The target was a bacterial four-helix bundle protein. Its binding site lay on a helical face where nonpolar side chains were interspersed with polar and charged ones.

Target sequence: MEELSVITIAFEIYKKLLELNTKLDRKYRYSLGEQTIKSWTGCTEQLLLAKHAPKPLKASYLLKANSLAEMTSLHLRAILELKLVNETNVLKIQARLSEARRMTGGWLKSVQ

The starting design was an 85-residue minibinder: NMSPEVKKKTKAYQKEIKKFVKKGEDAEKNGDPPEKAISYYEQGIEAFKELLKLLFKEKLDDLAIKTLAILEKVQEPIDQLKAQL

A model of the two together, with the target as the first chain:
Amino acid sequence: MEELSVITIAFEIYKKLLELNTKLDRKYRYSLGEQTIKSWTGCTEQLLLAKHAPKPLKASYLLKANSLAEMTSLHLRAILELKLVNETNVLKIQARLSEARRMTGGWLKSVQ
Amino acid sequence: NMSPEVKKKTKAYQKEIKKFVKKGEDAEKNGDPPEKAISYYEQGIEAFKELLKLLFKEKLDDLAIKTLAILEKVQEPIDQLKAQL
């Protein structure tokens, strides 16, 4: 159940990041914006690997997912601090990301 | 775990938020021009945003999520008032 929920949230965040990226000026869209999306899709890939992996192997994928989610959070913080888009939109994504990270952490704890 | 400095800043922002939200609500109750209520609410919104940035930076995610939910509720009356103008 948590596995399915975190993947659903991951897809929601992906859509929001794509939408956010359309609001960035061109010079950031293909740099910071693309990096943000890339770190998140990398996180989602690790979550999918963890979903399908045998239980003893899940922890490695979940640790990588946690790292990539944290990278995504850092990119969003950069977008926020550089005032590149509407702050409320970024903060909403950060909140959703925080929920996904908690689910990932709980999942990691359950398989260790 | 919240450091004393972060706790003090959080309390200060929360106090500022409550003050401006109440001023906005009072302006509406008093029948003041909508622009006055909007101005007070927007000052509260700016303090909300600064608090949220602090909370996410300090990894106080539970409090950040709760704070964001309150921000969204305060945004609704602002949007409604602006629509009347």

The site ran from Glu70 to Arg102 of the target, with Leu76, Leu80, Leu91 and Ala95 providing hydrophobic surface among charges such as Arg77, Glu87, Lys92 and Arg101. The binder met it with its second and third helices and the loop between them. Every structure and binding effect described here was predicted by computation, not measured.

The first candidate carried K59Q, replacing a binder loop lysine that formed a salt bridge with the target's Glu70. It was predicted to improve on the starting design and was kept. Gln59 made no stable contact with the target, so the contacts did not explain the gain.

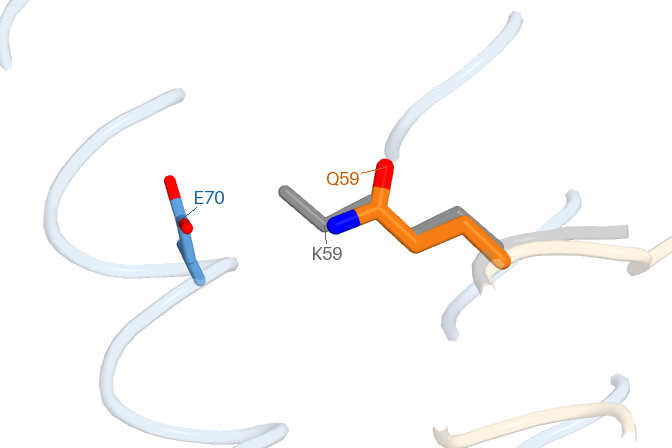
The K59Q mutation beside target Glu70, with the old side chain in gray, the new one in orange and the target in blue. The close-ups each come from a single predicted structure, whose polar contacts are dashed; some don't hold up in repeat predictions, and the text doesn't count them.

K57E and E72D changed a second-helix lysine that rested against target Arg77 and a third-helix glutamate that paired with target Lys92. Together they made for a far worse predicted binder and were discarded. No reliable binding arrangement emerged. The shorter aspartate may have reached Lys92 less easily, but the two effects could not be separated.

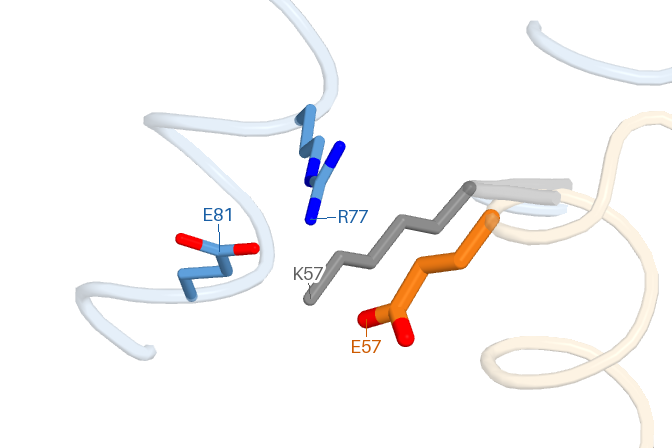
The K57E mutation with target Arg77 and Glu81.

K53M and F56Y both lay in the second helix, where Lys53 touched target Leu80 and paired with Glu87, and Phe56 lay against target Leu91, Gln94 and Ala95. Carrying them, the binder formed a much weaker modelled interaction than the best design so far, and neither was retained. Its placement became uncertain. The lost charge, the added hydroxyl or both could have been responsible.

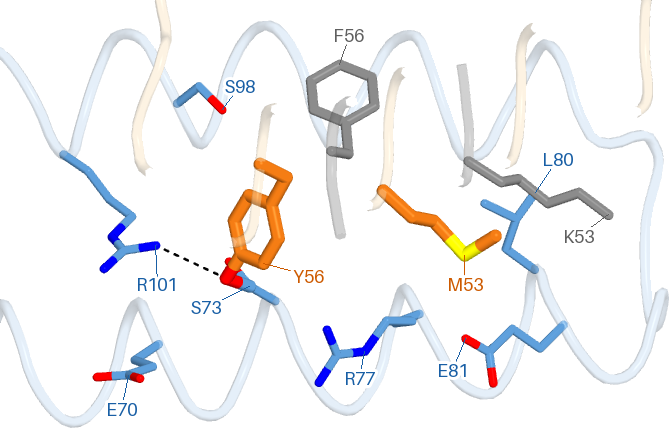
The F56Y and K53M mutations with target residues including Ser73, Arg77, Leu80 and Ser98.

The next candidate combined K53H and K57Y, replacing the binder lysine that met target Leu80 and Glu87 and the one beside target Arg77. The outcome was a large loss of predicted binding, and the pair was dropped. The complex could not be modelled with confidence. Rigid rings may have fitted less readily than flexible lysines, although neither mutation was tested alone.

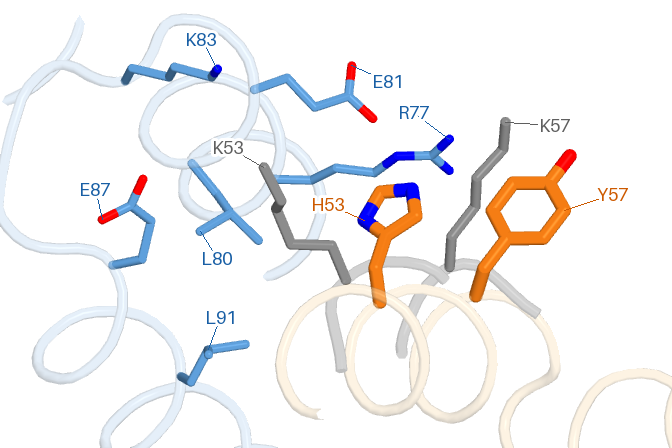
The K53H and K57Y mutations with target residues including Arg77, Leu80, Glu87 and Leu91.

L71F enlarged a third-helix leucine that had no persistent target contact. The change was about neutral for predicted affinity and was not adopted. Phe71 reached the target's Thr88, but that contact apparently added little in this setting.

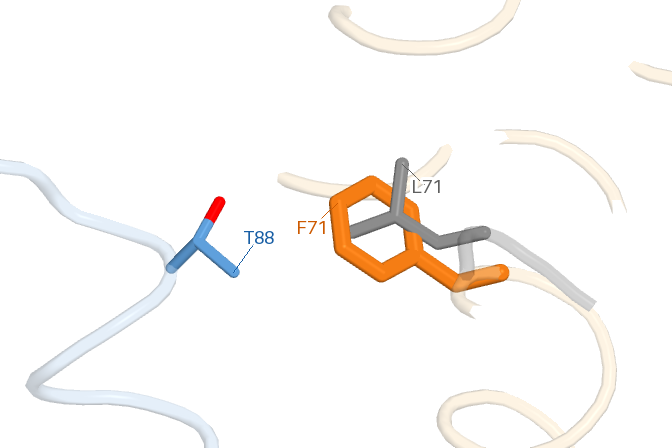
The L71F mutation beside target Thr88.

L68M altered a third-helix leucine that leaned on the target's Lys92. It was predicted to be a large improvement and became the best design so far. Met68 kept that contact and extended to target Leu91 and Ala95, suggesting that an unbranched, flexible chain fitted this nonpolar patch better. Elsewhere, binder Lys49 and Gln59 gained hydrogen bonds to target Thr88 and Arg101, respectively, and binder Asp61 gained a salt bridge to Arg101. Binder Leu52 and Ile65 lost their respective contacts with Leu91 and Ala95, so the benefit may have involved a wider resettling of the interface.

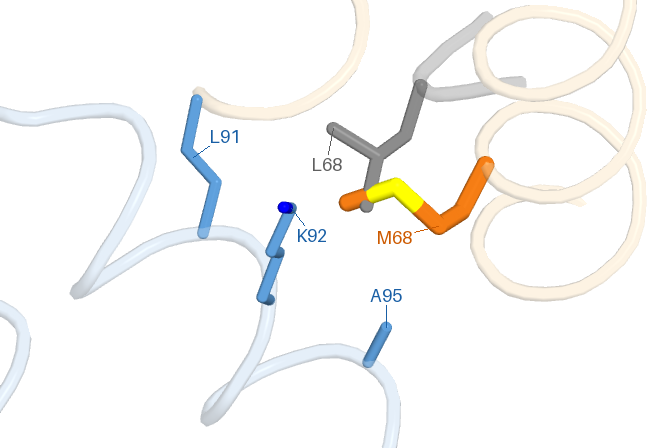
The L68M mutation with target Leu91, Lys92 and Ala95.

F20Y and I65E replaced a first-helix phenylalanine with no stable target contact and a third-helix isoleucine lying against target Ser98, Glu99 and Arg102. They made for a much poorer computed binder and were set aside. Tyr20 stayed out of contact, while Glu65 formed hydrogen bonds to Ser98 and the Glu99 backbone, plus a salt bridge to Arg102. However, hydrogen bonds from binder Gln59 to Arg101 and from binder Asp61 to Ser98 disappeared. Partly burying a carboxylate near Glu99 may have cost more than the new bonds repaid, though an effect of Tyr20 could not be excluded.

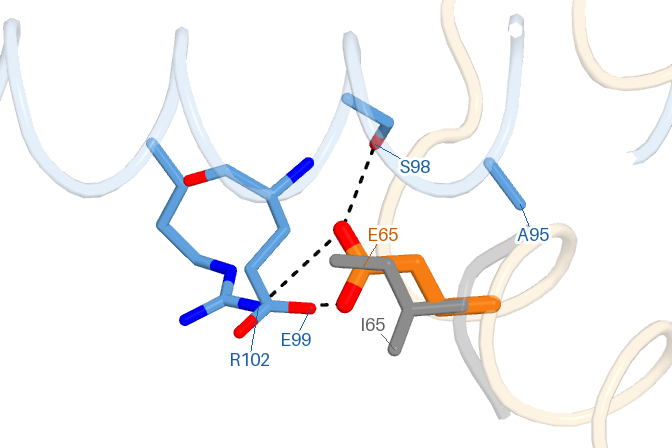
The I65E mutation with target Ala95, Ser98, Glu99 and Arg102.

K57R exchanged the binder lysine against target Arg77 for another basic residue. With it, the predicted interaction roughly matched that of the best design so far, and lysine was retained. Arg57 still touched Arg77, with their positive charges close together, so the exchange probably offered no better complementarity.

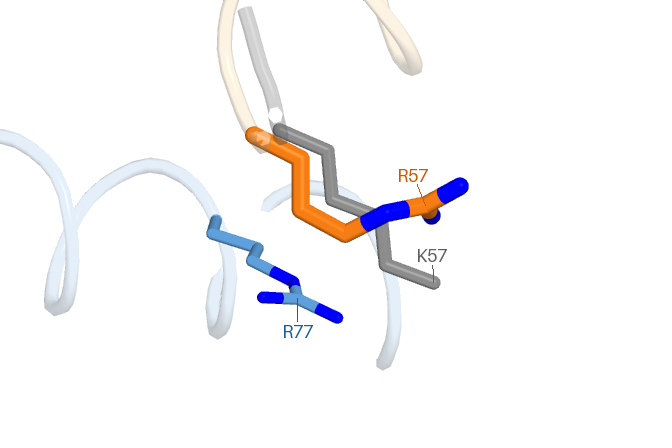
The K57R mutation beside target Arg77.

K53E reversed the charge of the binder lysine that contacted target Leu80 and Glu87. The result was a large loss of computed binding, and the mutation was rejected. No dependable bound structure was obtained. The likely cause was that attraction to Glu87 had turned into repulsion, a harsher change than simply removing a salt bridge.

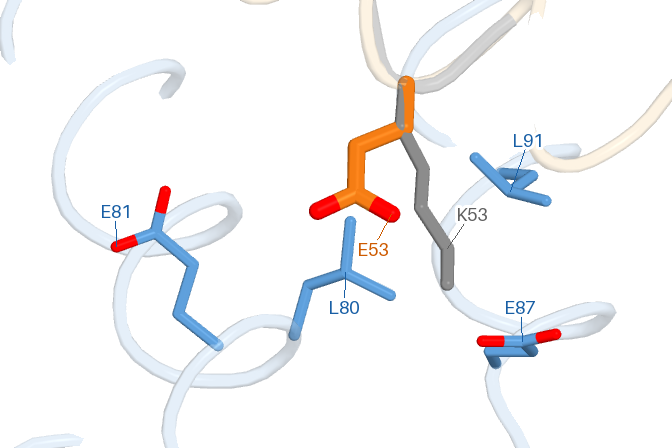
The K53E variant laid onto the earlier design's pose, with target Leu80, Glu81, Glu87 and Leu91.

D62R reversed a third-helix charge, that of the aspartate paired with target Arg102. The variant was essentially neutral in predicted affinity and was not kept. Arg62 lay against Arg102 despite their like charges, and binder Asp61 also gained contact with that target arginine. The added packing may have offset the lost salt bridge, or the bridge may have contributed little.

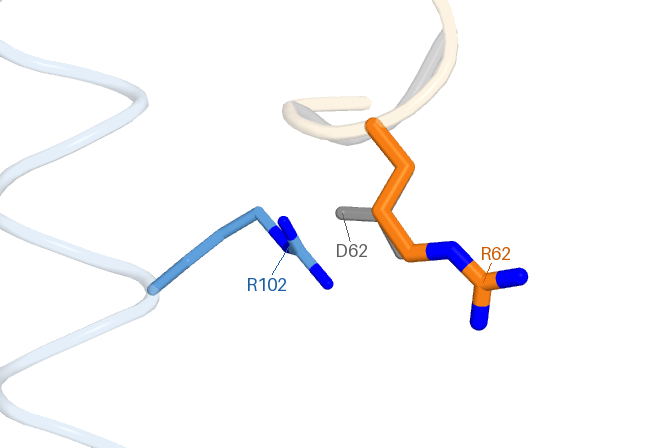
The D62R mutation beside target Arg102.

D62E lengthened the same partner of target Arg102 while preserving its charge. The prediction showed no real change from the best design so far, so aspartate stayed. Glu62 maintained the salt bridge, consistent with a position tolerant of both length and charge.

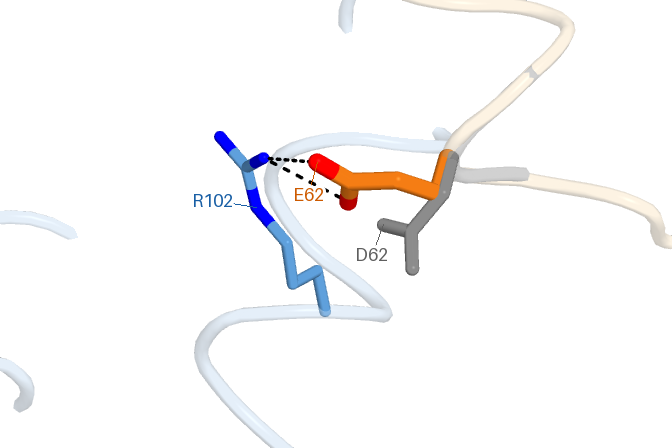
The D62E mutation beside target Arg102.

I65N put a polar amide in place of the binder isoleucine that covered target Ser98, Glu99 and Arg102. It made for a far worse predicted binder and was discarded. Asn65 only grazed Ala95, Ser98 and Glu99. Together with the candidate containing Glu65, this suggested a need for nonpolar bulk here, since even charged target residues offer hydrocarbon stems to rest against.

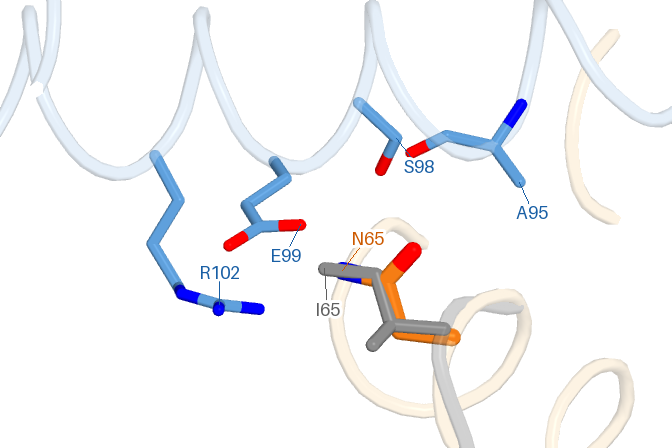
The I65N mutation with target Ala95, Ser98, Glu99 and Arg102.

D61G removed a third-helix side chain that hydrogen-bonded to target Ser98 and formed a salt bridge with Arg101. The modelled interaction was far weaker than that of the best design so far, and Asp61 was retained. Gly61 scarcely reached Ser98, while binder Leu52 regained target Leu91 and binder Lys49 lost its packing against Glu87. The missing polar interactions probably accounted for the decline, and glycine may also have loosened the helix.

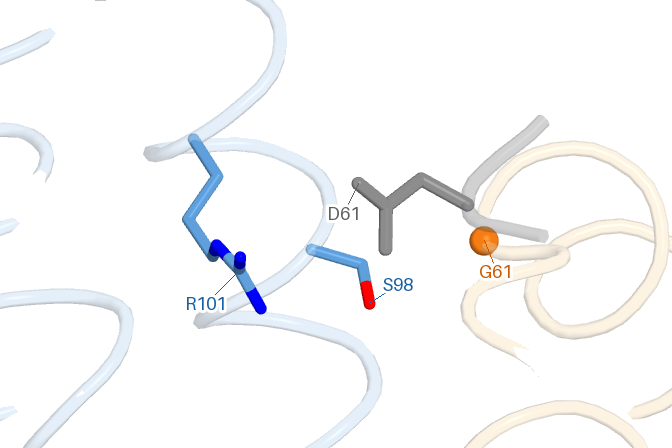
The D61G mutation with target Ser98 and Arg101.

F48L shrank a second-helix residue that made no lasting contact with the target. The outcome was a gain in predicted binding, and the mutation was carried forward. Leu48 likewise stayed off the target, but packing against target Glu87 passed from binder Lys49 to Lys53. A small adjustment within the binder was plausible, although direct contacts offered no explanation.

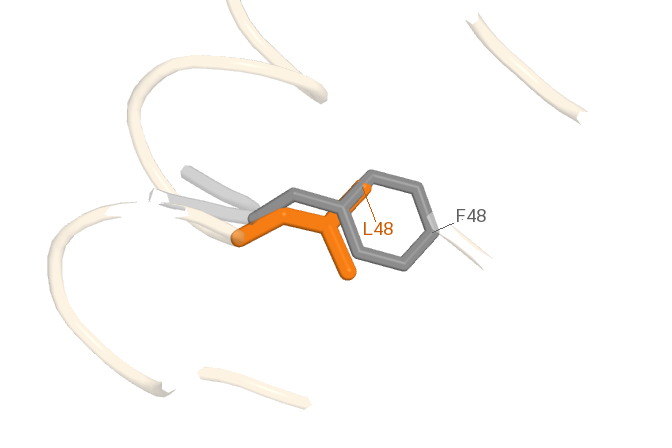
The F48L mutation, with no target residue close enough to be drawn.

A64M and L71F came together in the third helix, where Ala64 only brushed target Ser98 and Leu71 had no stable partner. The pair enhanced predicted affinity, and both were kept. Met64 spread across target Leu91, Gln94, Ala95 and Ser98, and Phe71 met Thr88. Binder Lys53 gained contact with Leu91, and binder Phe56 with Leu76 and Arg77. Binder Lys49 let go of Thr88 and Leu91, and binder Glu46 no longer sat near the like charge of Glu87. The earlier neutrality of L71F pointed to Met64 filling unused space, but that test had a different background, and A64M was never isolated.

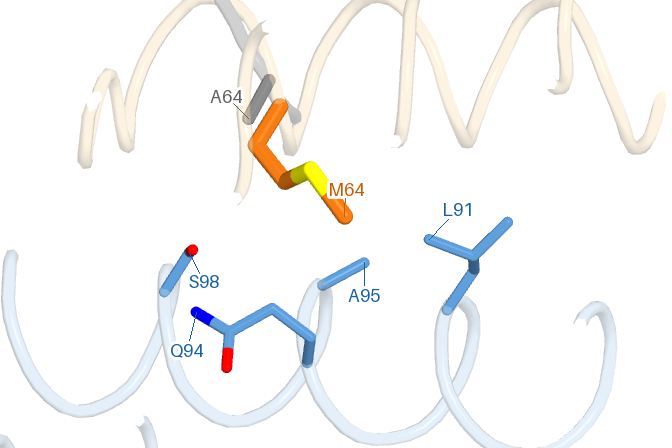
The A64M mutation with target Leu91, Gln94, Ala95 and Ser98.

L52F enlarged a second-helix leucine that by then rested on target Leu91. It was predicted to be a large regression from the best design so far and was dropped. Phe52 still touched Leu91, but binder Lys53 and Met64 no longer did. Met64 also lost target Ser98, and binder Glu46 again approached Glu87. The ring probably crowded its neighbours out of an already filled region.

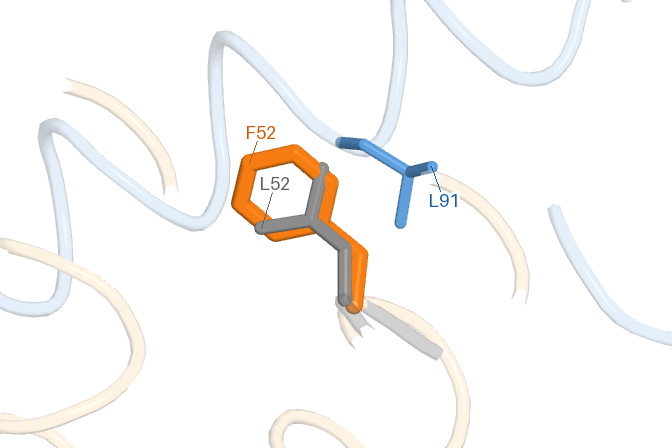
The L52F mutation beside target Leu91.

K53V and F56E replaced the binder lysine that contacted target Leu80, Leu91 and Glu87 and the phenylalanine that lay against target Leu76, Arg77, Leu80 and Gln94. They made for a binder of about unchanged predicted strength and were not adopted. Val53 made only marginal contact, whereas Glu56 hydrogen-bonded to target Ser73, touched Gln94 and formed a salt bridge with Arg77. Binder Lys57 paired with target Glu81, and binder Lys49 returned to Glu87 and Leu91, although Met64 lost Leu91. The new polar network may have compensated for the lost packing and the Lys53 salt bridge.

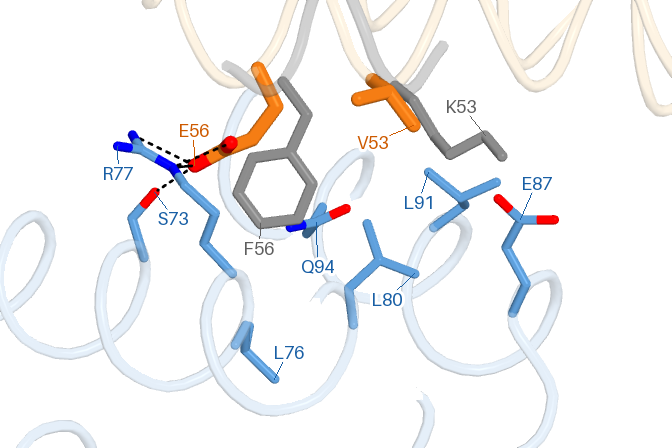
The F56E and K53V mutations with target residues including Ser73, Arg77, Leu80, Glu87 and Gln94.

The best design overall carried F48L, K59Q, A64M, L68M and L71F. It was predicted to bind far better than the starting design, and its interface was modelled with confidence.

Final sequence: NMSPEVKKKTKAYQKEIKKFVKKGEDAEKNGDPPEKAISYYEQGIEALKELLKLLFKEQLDDLMIKTMAIFEKVQEPIDQLKAQL

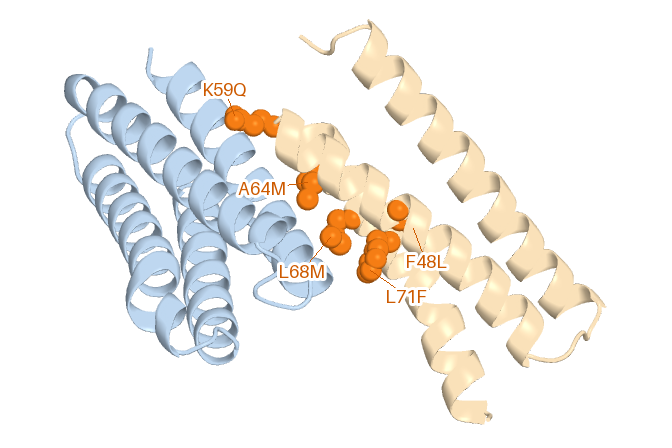
The final complex, with the target in pale blue, the binder in pale orange and side chains that differ from the start as orange spheres.

The predictions favored a binder that covered the target's Leu91 and Ala95 with flexible nonpolar side chains: methionine at binder position 68, leucine at 52, and methionine at 64 accompanied by phenylalanine at 71. They also favored Ile65 against target Ser98, Glu99 and Arg102, and Asp61 as the polar partner of target Ser98 and Arg101. On the binder's second helix, Lys53 suited target Glu87 and Phe56 suited the surface around Leu80, although valine and glutamate together offered a comparable alternative. Gln59 and Leu48 helped for less evident reasons, position 62 accepted either charge, and position 57 accepted either lysine or arginine. The changes to avoid were an acid at 53, an aromatic ring at 52, glycine at 61 and a polar residue at 65.